This study follows a small three-dimensional puzzle: how a 66-residue helical minibinder can be fitted to the glucose-specific EIIA component of the PTS system from Salinimonas, a protein that relays phosphate during bacterial sugar uptake. The stretch used here may be one domain of it.

Target sequence: MSASSRLIEIPSPVSGKLCTDTHKSAMYQALFEGSVILNVTGSQLFAPFDGYLSHIDKLNYSLRFTCSNGLQFWFRIGEEAGSLHAQGCDVAHAVGKKVKKGTQLMQFNPTLLKQGGTLTAMIIVVNGAKLKRIDIKKARQYLALEDSLFTLEI
Starting binder: MSLEDLLSFDEDFEEVLNDPEFMKFLMEFLKELERGGISPSSLKKNFKKSVYKFYKEYKKEKRLRR

Computed backbone of the complex, before any changes:
Amino acid sequence: MSASSRLIEIPSPVSGKLCTDTHKSAMYQALFEGSVILNVTGSQLFAPFDGYLSHIDKLNYSLRFTCSNGLQFWFRIGEEAGSLHAQGCDVAHAVGKKVKKGTQLMQFNPTLLKQGGTLTAMIIVVNGAKLKRIDIKKARQYLALEDSLFTLEI
Amino acid sequence: MSLEDLLSFDEDFEEVLNDPEFMKFLMEFLKELERGGISPSSLKKNFKKSVYKFYKEYKKEKRLRR
Repeated sequence: MSASSRLIEIPSPVSGKLCTDTHKSAMYQALFEGSVILNVTGSQLFAPFDGYLSHIDKLNYSLRFTCSNGLQFWFRIGEEAGSLHAQGCDVAHAVGKKVKKGTQLMQFNPTLLKQGGTLTAMIIVVNGAKLKRIDIKKARQYLALEDSLFTLEI
Repeated sequence: MSLEDLLSFDEDFEEVLNDPEFMKFLMEFLKELERGGISPSSLKKNFKKSVYKFYKEYKKEKRLRR
């Protein structure tokens, strides 16, 4: 089966609208094959595939998530630094606990985290450079778990 | 090999290397990535071209805001 490829659809882990406005988001896009920044419209982050949390950094509102198929994601909520000492965020599972697609990974308070601005979510395919192909499913907005965010070819 | 080792000399990248304010930003960003467990194999191929394009836009935007 060496000639066949598999396309994997990855739904958005968070509800939001496509954002390209920040200098920091542009740096992520310069460094990684798969990165998307969303202006958040929901309050929950979900597992986009079966897997487990591989790292939690509450002070930076960030999670690493390893999927059972080997995909690795980095999720980050909000602007870096100056955060409220991890306030407004609750991570639902311990590192290493296996979860199913659709499991809530984090609940956050968007009103608190916005602090007079916008709240962004960063979604990065950490091992995207090892994939045959990454397509970002461009749309103006995404509903968590319902709208596809990536089409990946392994 | 560290992410900083990837910043070796290149003709197009020389301009970036000679901007200390931007290099401070870039080095801090790469250190943050390393703390998050990002290895050189996670970065896109020819990422220096992409960083150079970003740098040129960053310089334009910074000058327009003056």

Every structure and every verdict on binding below was computed; none was measured at the bench.

The starting design laid two helices on the target. On helix 3, F22, F25, L26 and F29 gathered around the target's M27, while E32 formed a salt bridge with the target's K24 and R76. At the end of that helix, L33 and, in the following loop, I38 covered the target's F32 and W74, and the backbone of G36 hydrogen-bonded to the target's R64. On helix 4, S42 met V126, L43, K44 and F47 lay along L31, and F54 and E61 reached H23. Swaps were tried on this design first, and afterwards always on the running best.

### L26->Y/K44->Q

Shown here is the binder carrying L26->Y on helix 3 and K44->Q on helix 4, which was predicted to underperform the starting design, so neither swap was kept. L26 had packed on the target's M27. K44 had hydrogen-bonded through its side chain to the backbone of Q29 and lain against A30, L31, F32 and E33. The new side chains could not be placed reliably. One possible reason is that glutamine gave up a positive charge near the target's E33, but the two swaps were not separated.

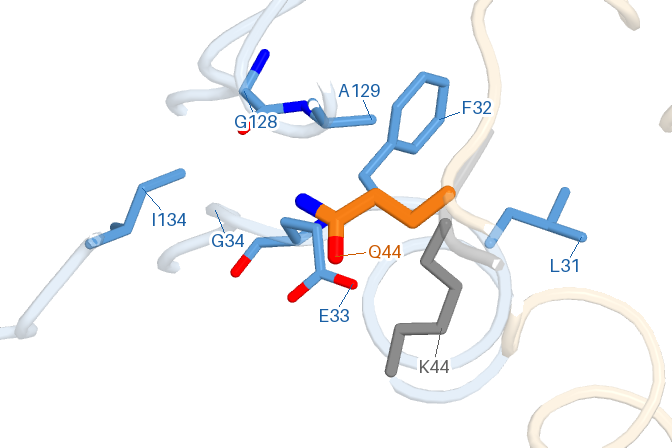
Binder swap K44->Q, with the old side chain in gray, the new one in orange and target residues including L31, F32 and E33 in blue. Dashes in these pictures mark polar contacts in a single prediction; a bond that most other predictions lack is treated as absent in the text.

### N46->K

When introduced into the starting design, N46->K was predicted to impair binding, and it was dropped. N46 sits on helix 4 and had no steady contact with the target, and the model gave no dependable position for the lysine. The contacts therefore do not explain the loss; a longer, charged side chain may simply have been awkward beside the nonpolar A30 and L31.

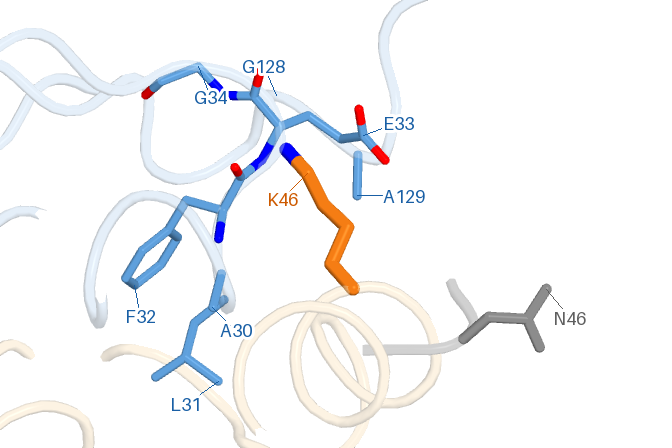
Binder swap N46->K, shown near the target's A30, L31, F32 and E33.

### E32->R/L33->V/K44->I

The interface after E32->R/L33->V/K44->I was computed to be less stable, and the starting design stood. E32 had bridged the target's K24 and R76, L33 had packed on F32 and W74, and K44 had held the Q29 backbone. No trustworthy arrangement emerged for the replacements. Arginine would put a positive charge beside two others, which probably hurt, though the shares of the three swaps cannot be told apart.

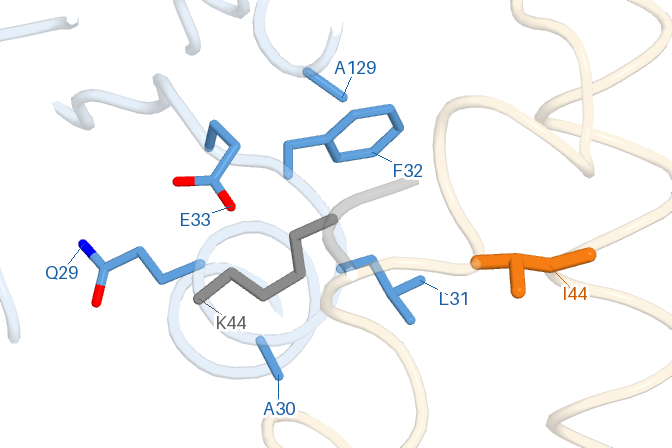
Binder swap K44->I, shown with the target's Q29, A30, L31, F32 and E33.

### E32->N

Here is the call for E32->N alone: predicted binding was down, and the glutamate stayed. This helix 3 residue had formed a salt bridge with the target's K24 and R76. Asparagine's exact placement was uncertain, but it carries no charge, so it could not have restored that bridge. This is the likely reason for the loss, and here no second swap clouds it.

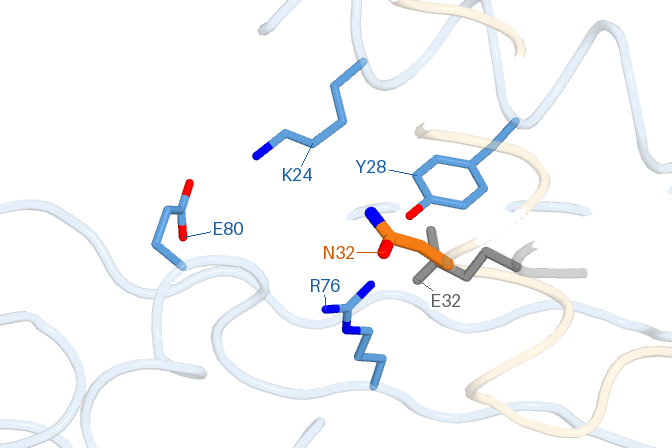
Binder swap E32->N, shown with the target's K24, Y28, R76 and E80.

### K24->E

As a result of K24->E, a charge reversal on the binder's helix 3, affinity toward the target was predicted to be gained, and this design became the running best. Neither the old lysine nor the new glutamate had a steady contact with the target. The only change noted was that the binder's E32 now lay close to the target's E79, a like-charge pairing that should not help. The contacts leave the gain unexplained; a more acidic helix may suit a site containing the target's own K24 and R76.

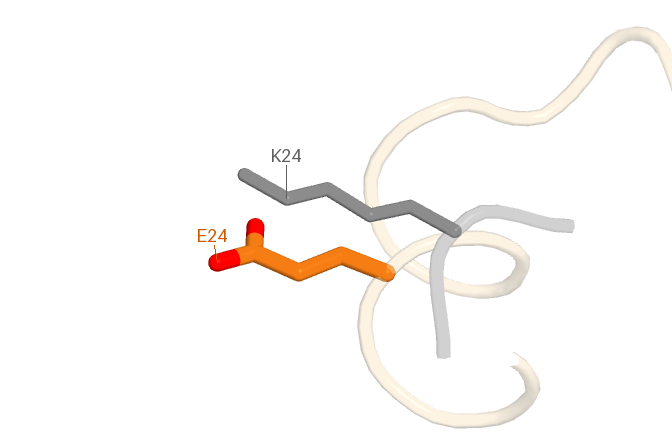
Binder swap K24->E, at a position with no target residue close by.

### G36->W/K44->W/F54->Q

Shown here is the running best carrying G36->W, K44->W and F54->Q, which was predicted to underperform it by a wide margin; all three were discarded. The backbone of G36, at the end of helix 3, had hydrogen-bonded to the target's R64. On helix 4, K44 had held the Q29 backbone and F54 had packed on H23, A26 and M27. Where the new side chains would settle was unclear. Two large tryptophans may have been too bulky for these places, but the swaps were tested only together.

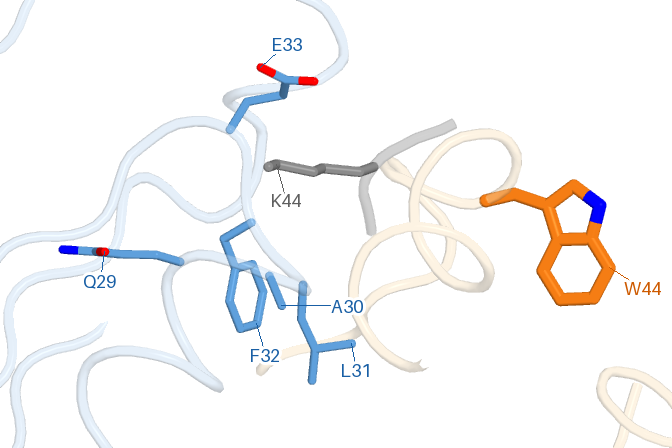
Binder swap K44->W, shown with the target's Q29, A30, L31, F32 and E33.

### N46->K/E57->Q

When introduced into the running best, N46->K/E57->Q was predicted to impair binding severely, and the running best was unchanged. Both residues lie on helix 4, and neither had made a steady contact with the target. The modelled positions of the lysine and glutamine were not dependable, so the contacts offer no explanation. As before, lysine at 46 would bring bulk and charge near the nonpolar L31, but this pair alone cannot show which swap mattered.

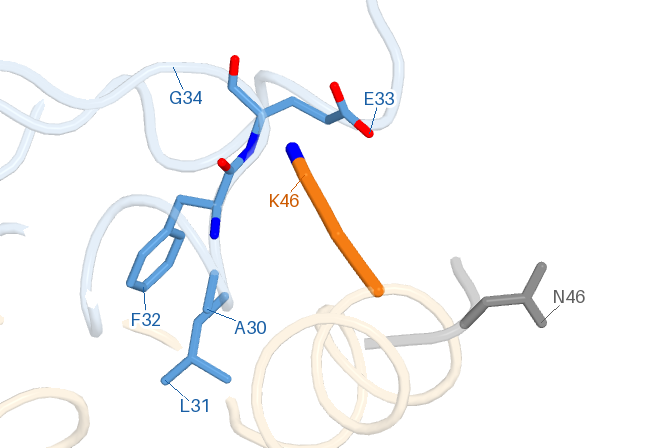
Binder swap N46->K, shown near the target's A30, L31, F32 and E33.

### E57->Q

The interface after E57->Q was predicted to be about as stable as before, and the swap was not carried forward. Neither the glutamate nor the glutamine touched the target steadily, which fits the flat result. The close approach of the binder's E32 to the target's E79 disappeared, without visible benefit. Since this swap alone was neutral, N46->K, or its combination with E57->Q, becomes the likelier source of the preceding loss.

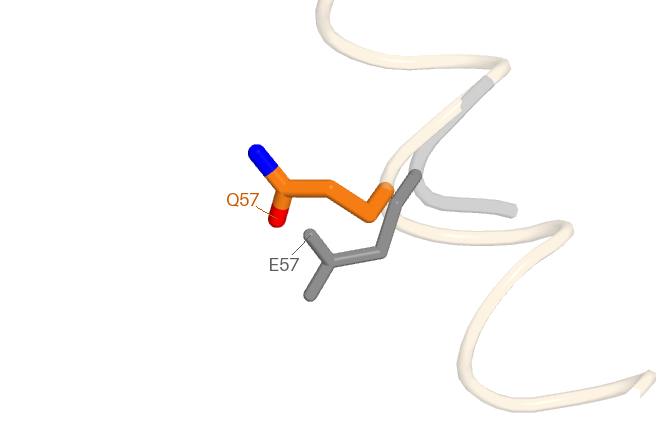
Binder swap E57->Q, at a position with no target residue close by.

### S50->A

Here is the call for S50->A: predicted binding was down, and serine was retained. S50, on helix 4, had packed on the target's A30. Alanine is nearly the same size but lacks the hydroxyl group, and its placement was unsettled. Losing that polar group may have mattered, although no hydrogen bond from it had been predicted at this stage, so the contacts only partly account for the result.

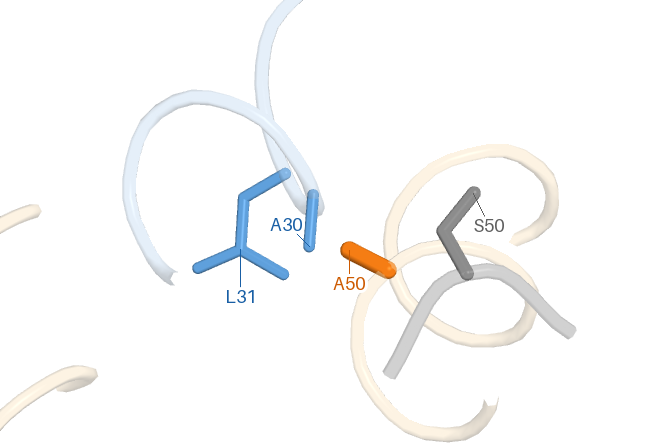
Binder swap S50->A, shown with the target's A30 and L31.

### E32->N/S42->L

As a result of E32->N/S42->L, affinity toward the target was predicted to be lost heavily, and the running best stood. E32 had bridged the target's K24 and R76; S42, at the start of helix 4, had hydrogen-bonded through its side chain to the backbone of V126. Neither replacement had a reliable modelled position. Asparagine lacks the charge and leucine lacks the hydroxyl, so both polar links were probably given up. E32->N had already lost by itself; the part played by S42->L is unresolved.

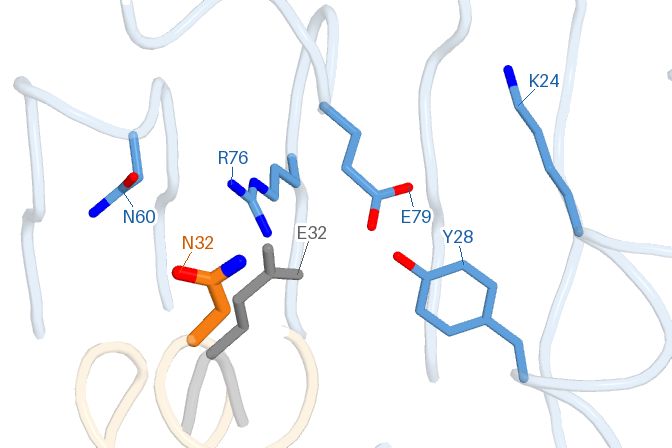
Binder swap E32->N, shown with the target's K24, Y28, N60, R76 and E79.

### F22->S/R35->Q

Shown here is the running best carrying F22->S/R35->Q, both on helix 3, which was predicted to fall far short of it; neither swap survived. F22 had packed on the target's M27, and R35 had made slight contact with D57 and N60. The replacements could not be positioned with confidence. Serine offers little nonpolar surface to a methionine, and glutamine has no charge to offer D57. Either change could have contributed.

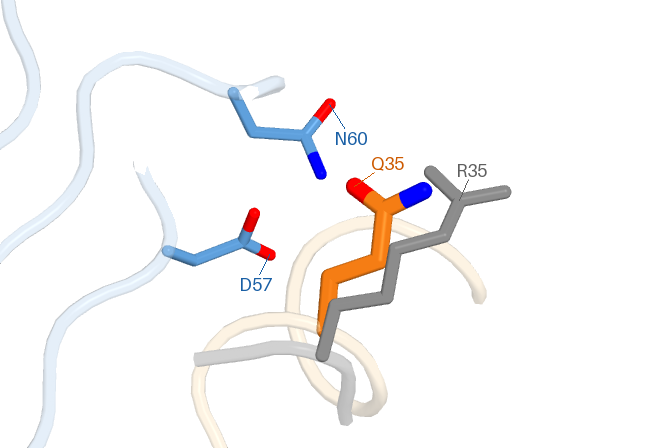
Binder swap R35->Q, shown with the target's D57 and N60.

### G36->E/G37->D

When introduced into the running best, G36->E/G37->D was predicted to impair binding, and the glycines stayed. Both sit where helix 3 gives way to the loop, and the backbone of each had hydrogen-bonded to the target's R64. With the acids in place the binder adopted a different pose, and neither position kept a steady contact. Opposite charge near R64 did not rescue the design; glycine's small size and flexibility may be what this turn needs.

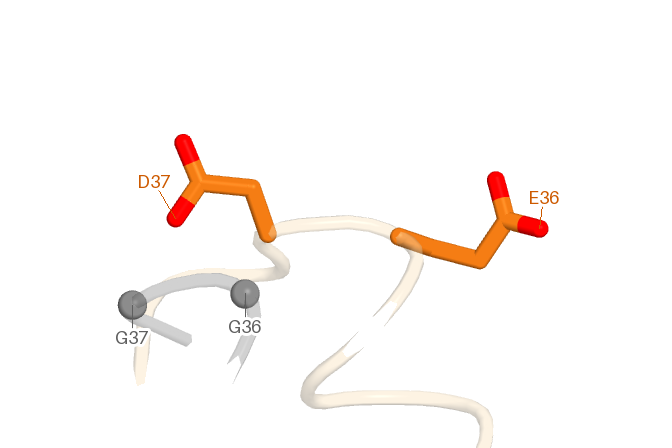
Binder swaps G36->E and G37->D, with no target residue close by in the new pose.

### F29->M/L43->V

The interface after F29->M/L43->V was predicted to be far less stable, and the running best was kept. On helix 3, F29 had packed on the target's K24, M27, Y28 and L31; on helix 4, L43 had packed on L31 and F32. The new side chains had no dependable placement. Methionine lacks the broad aromatic ring and valine is shorter than leucine, so poorer filling is a reasonable guess, with the blame undivided.

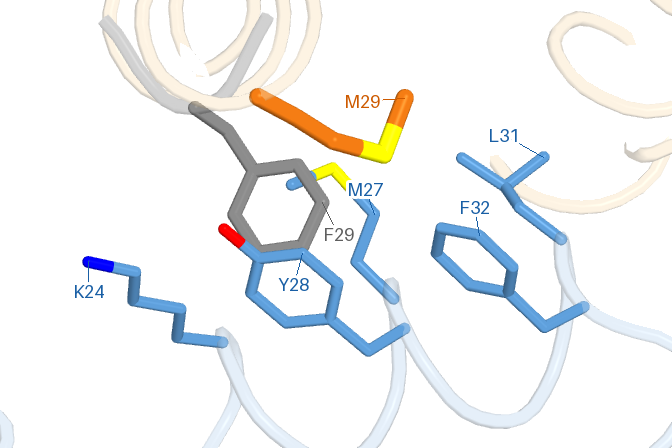
Binder swap F29->M, shown with the target's K24, M27, Y28, L31 and F32.

### L26->I

Here is the call for L26->I: predicted binding was sharply down, and leucine remained on helix 3. L26 had packed on the target's M27, while the position of isoleucine was uncertain. The two side chains are equally greasy and equal in size, so the difference probably lies in shape. A loss this large is more than the single contact with M27 readily explains.

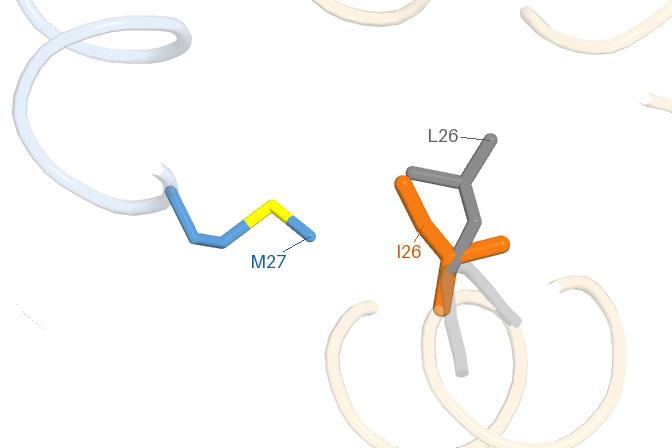
Binder swap L26->I, shown with the target's M27.

### L26->F/S42->F

As a result of L26->F/S42->F, affinity toward the target was predicted to be lost, and the swaps were set aside. F26 still packed on the target's M27. F42 spread over V126, N127 and K130, but phenylalanine could not keep the hydrogen bond that the serine side chain had made to the backbone of V126. That lost polar link may have outweighed the wider packing, though the pair was not separated.

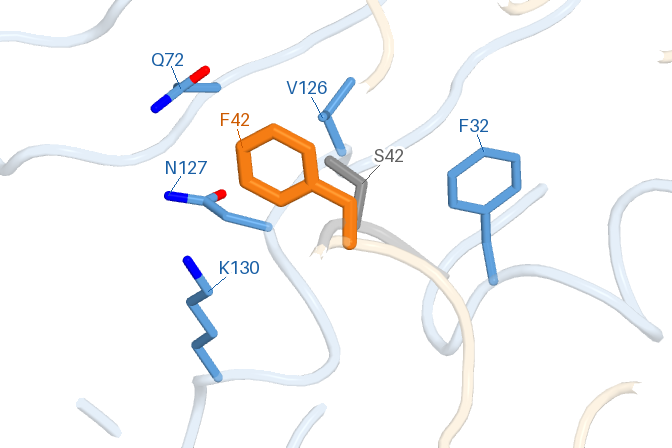
Binder swap S42->F, shown with the target's F32, Q72, V126, N127 and K130.

### F54->G/E57->Q/Y58->F

Shown here is the running best carrying F54->G/E57->Q/Y58->F, all on helix 4, which was predicted to outperform it by a wide margin; it became the new running best. F54 had packed on the target's H23, A26 and M27, whereas G54 only grazed them. Q57 now hydrogen-bonded through its side chain to the backbone of D21 and packed on D21, T22 and H23. F58 kept the packing on H23 that Y58 had made. Elsewhere, E32 gained a hydrogen bond to Y28, while F22 let go of M27. Removing the bulky ring at 54 may have made room for this closer fit. E57->Q alone had been neutral, so the gain needed F54->G, Y58->F or the combination.

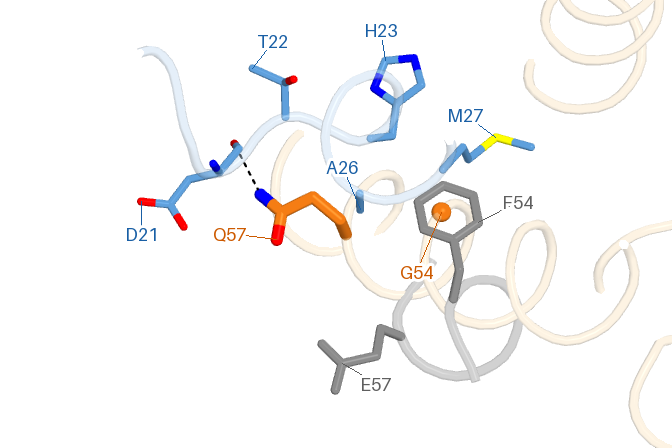
Binder swaps F54->G and E57->Q, shown with the target's D21, T22, H23, A26 and M27.

### F25->M/L43->F

When introduced into the running best, F25->M/L43->F was predicted to improve binding, and both swaps were carried forward. On helix 3, M25 packed on the target's H23, K24 and M27, just as F25 had. On helix 4, F43 kept L43's place against L31. Meanwhile L26 lost its contact with M27, and L33 its contact with Y28. The contacts therefore do not explain the gain. Flexible methionine and broad phenylalanine may fill their places better, but neither was tested alone.

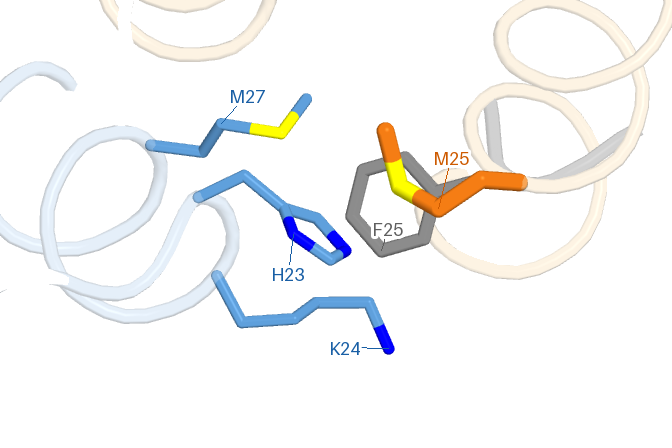
Binder swap F25->M, shown with the target's H23, K24 and M27.

### P40->M

The interface after P40->M was predicted to be about as stable as before, and the proline was left in place. Residue 40, at the start of helix 4, had no steady contact with the target as either proline or methionine. A position facing away from the target would be expected to tolerate such a change.

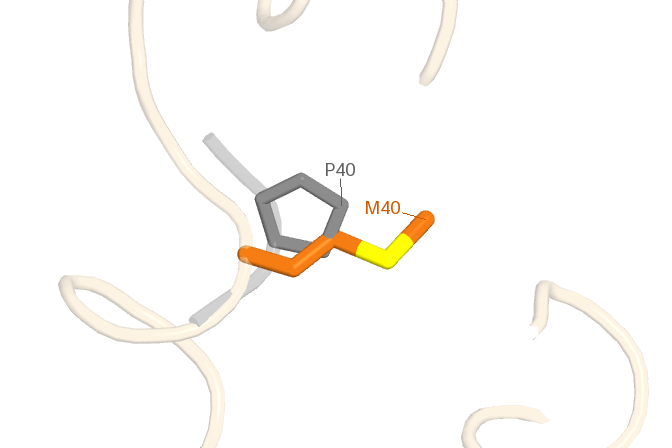
Binder swap P40->M, at a position with no target residue close by.

### The final design

The best design was therefore the one carrying K24->E, F54->G, E57->Q, Y58->F, F25->M and L43->F, predicted to bind far better than the starting design.

Final binder: MSLEDLLSFDEDFEEVLNDPEFMEMLMEFLKELERGGISPSSFKKNFKKSVYKGYKQFKKEKRLRR

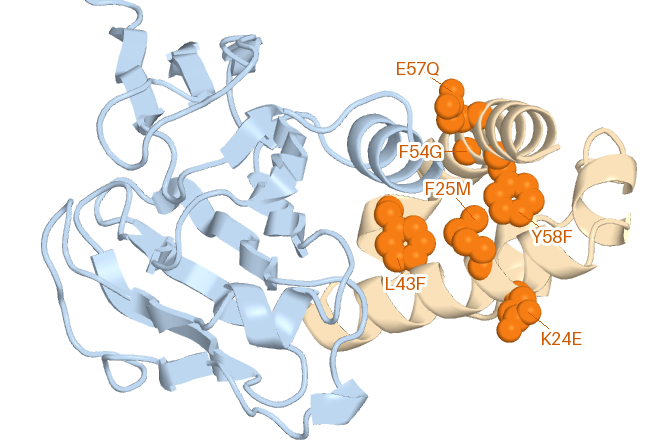
The whole final complex, with the target in pale blue, the binder in pale orange and the side chains that differ from the start as orange spheres.

### What this target wants

The predictions favor an acid at binder position 32, facing the target's K24 and R76. Asparagine lost there even alone, and arginine lost in company.

Around the target's M27, Y28 and L31 they favor well-shaped nonpolar side chains: phenylalanine at 29, methionine at 25 and phenylalanine at 43, the last two supported only as a pair. Leucine at 26 is worth keeping, since isoleucine alone failed badly and tyrosine and phenylalanine failed in combinations. L33 and I38 cover the target's F32 and W74.

Near the target's H23, the favored arrangement is glycine at 54, glutamine at 57 and phenylalanine at 58, taken as a set. The glutamine reaches the backbone of D21, yet brought nothing by itself.

Small residues matter too. Serine at 50 outperformed alanine, and in the final model its side chain hydrogen-bonds to the backbone of M27. Serine at 42 and glycines at 36 and 37 look worth preserving, though their replacements were tested only in groups. So does lysine at 44, for the same reason.

What to avoid is lysine at 46, which lost alone and again with a partner, along with bulk near the turn and the loss of negative charge at 32. Position 40 appears free to vary. The acid at 24 is favored without a contact to explain it, a reminder that the visible interface does not account for every predicted gain.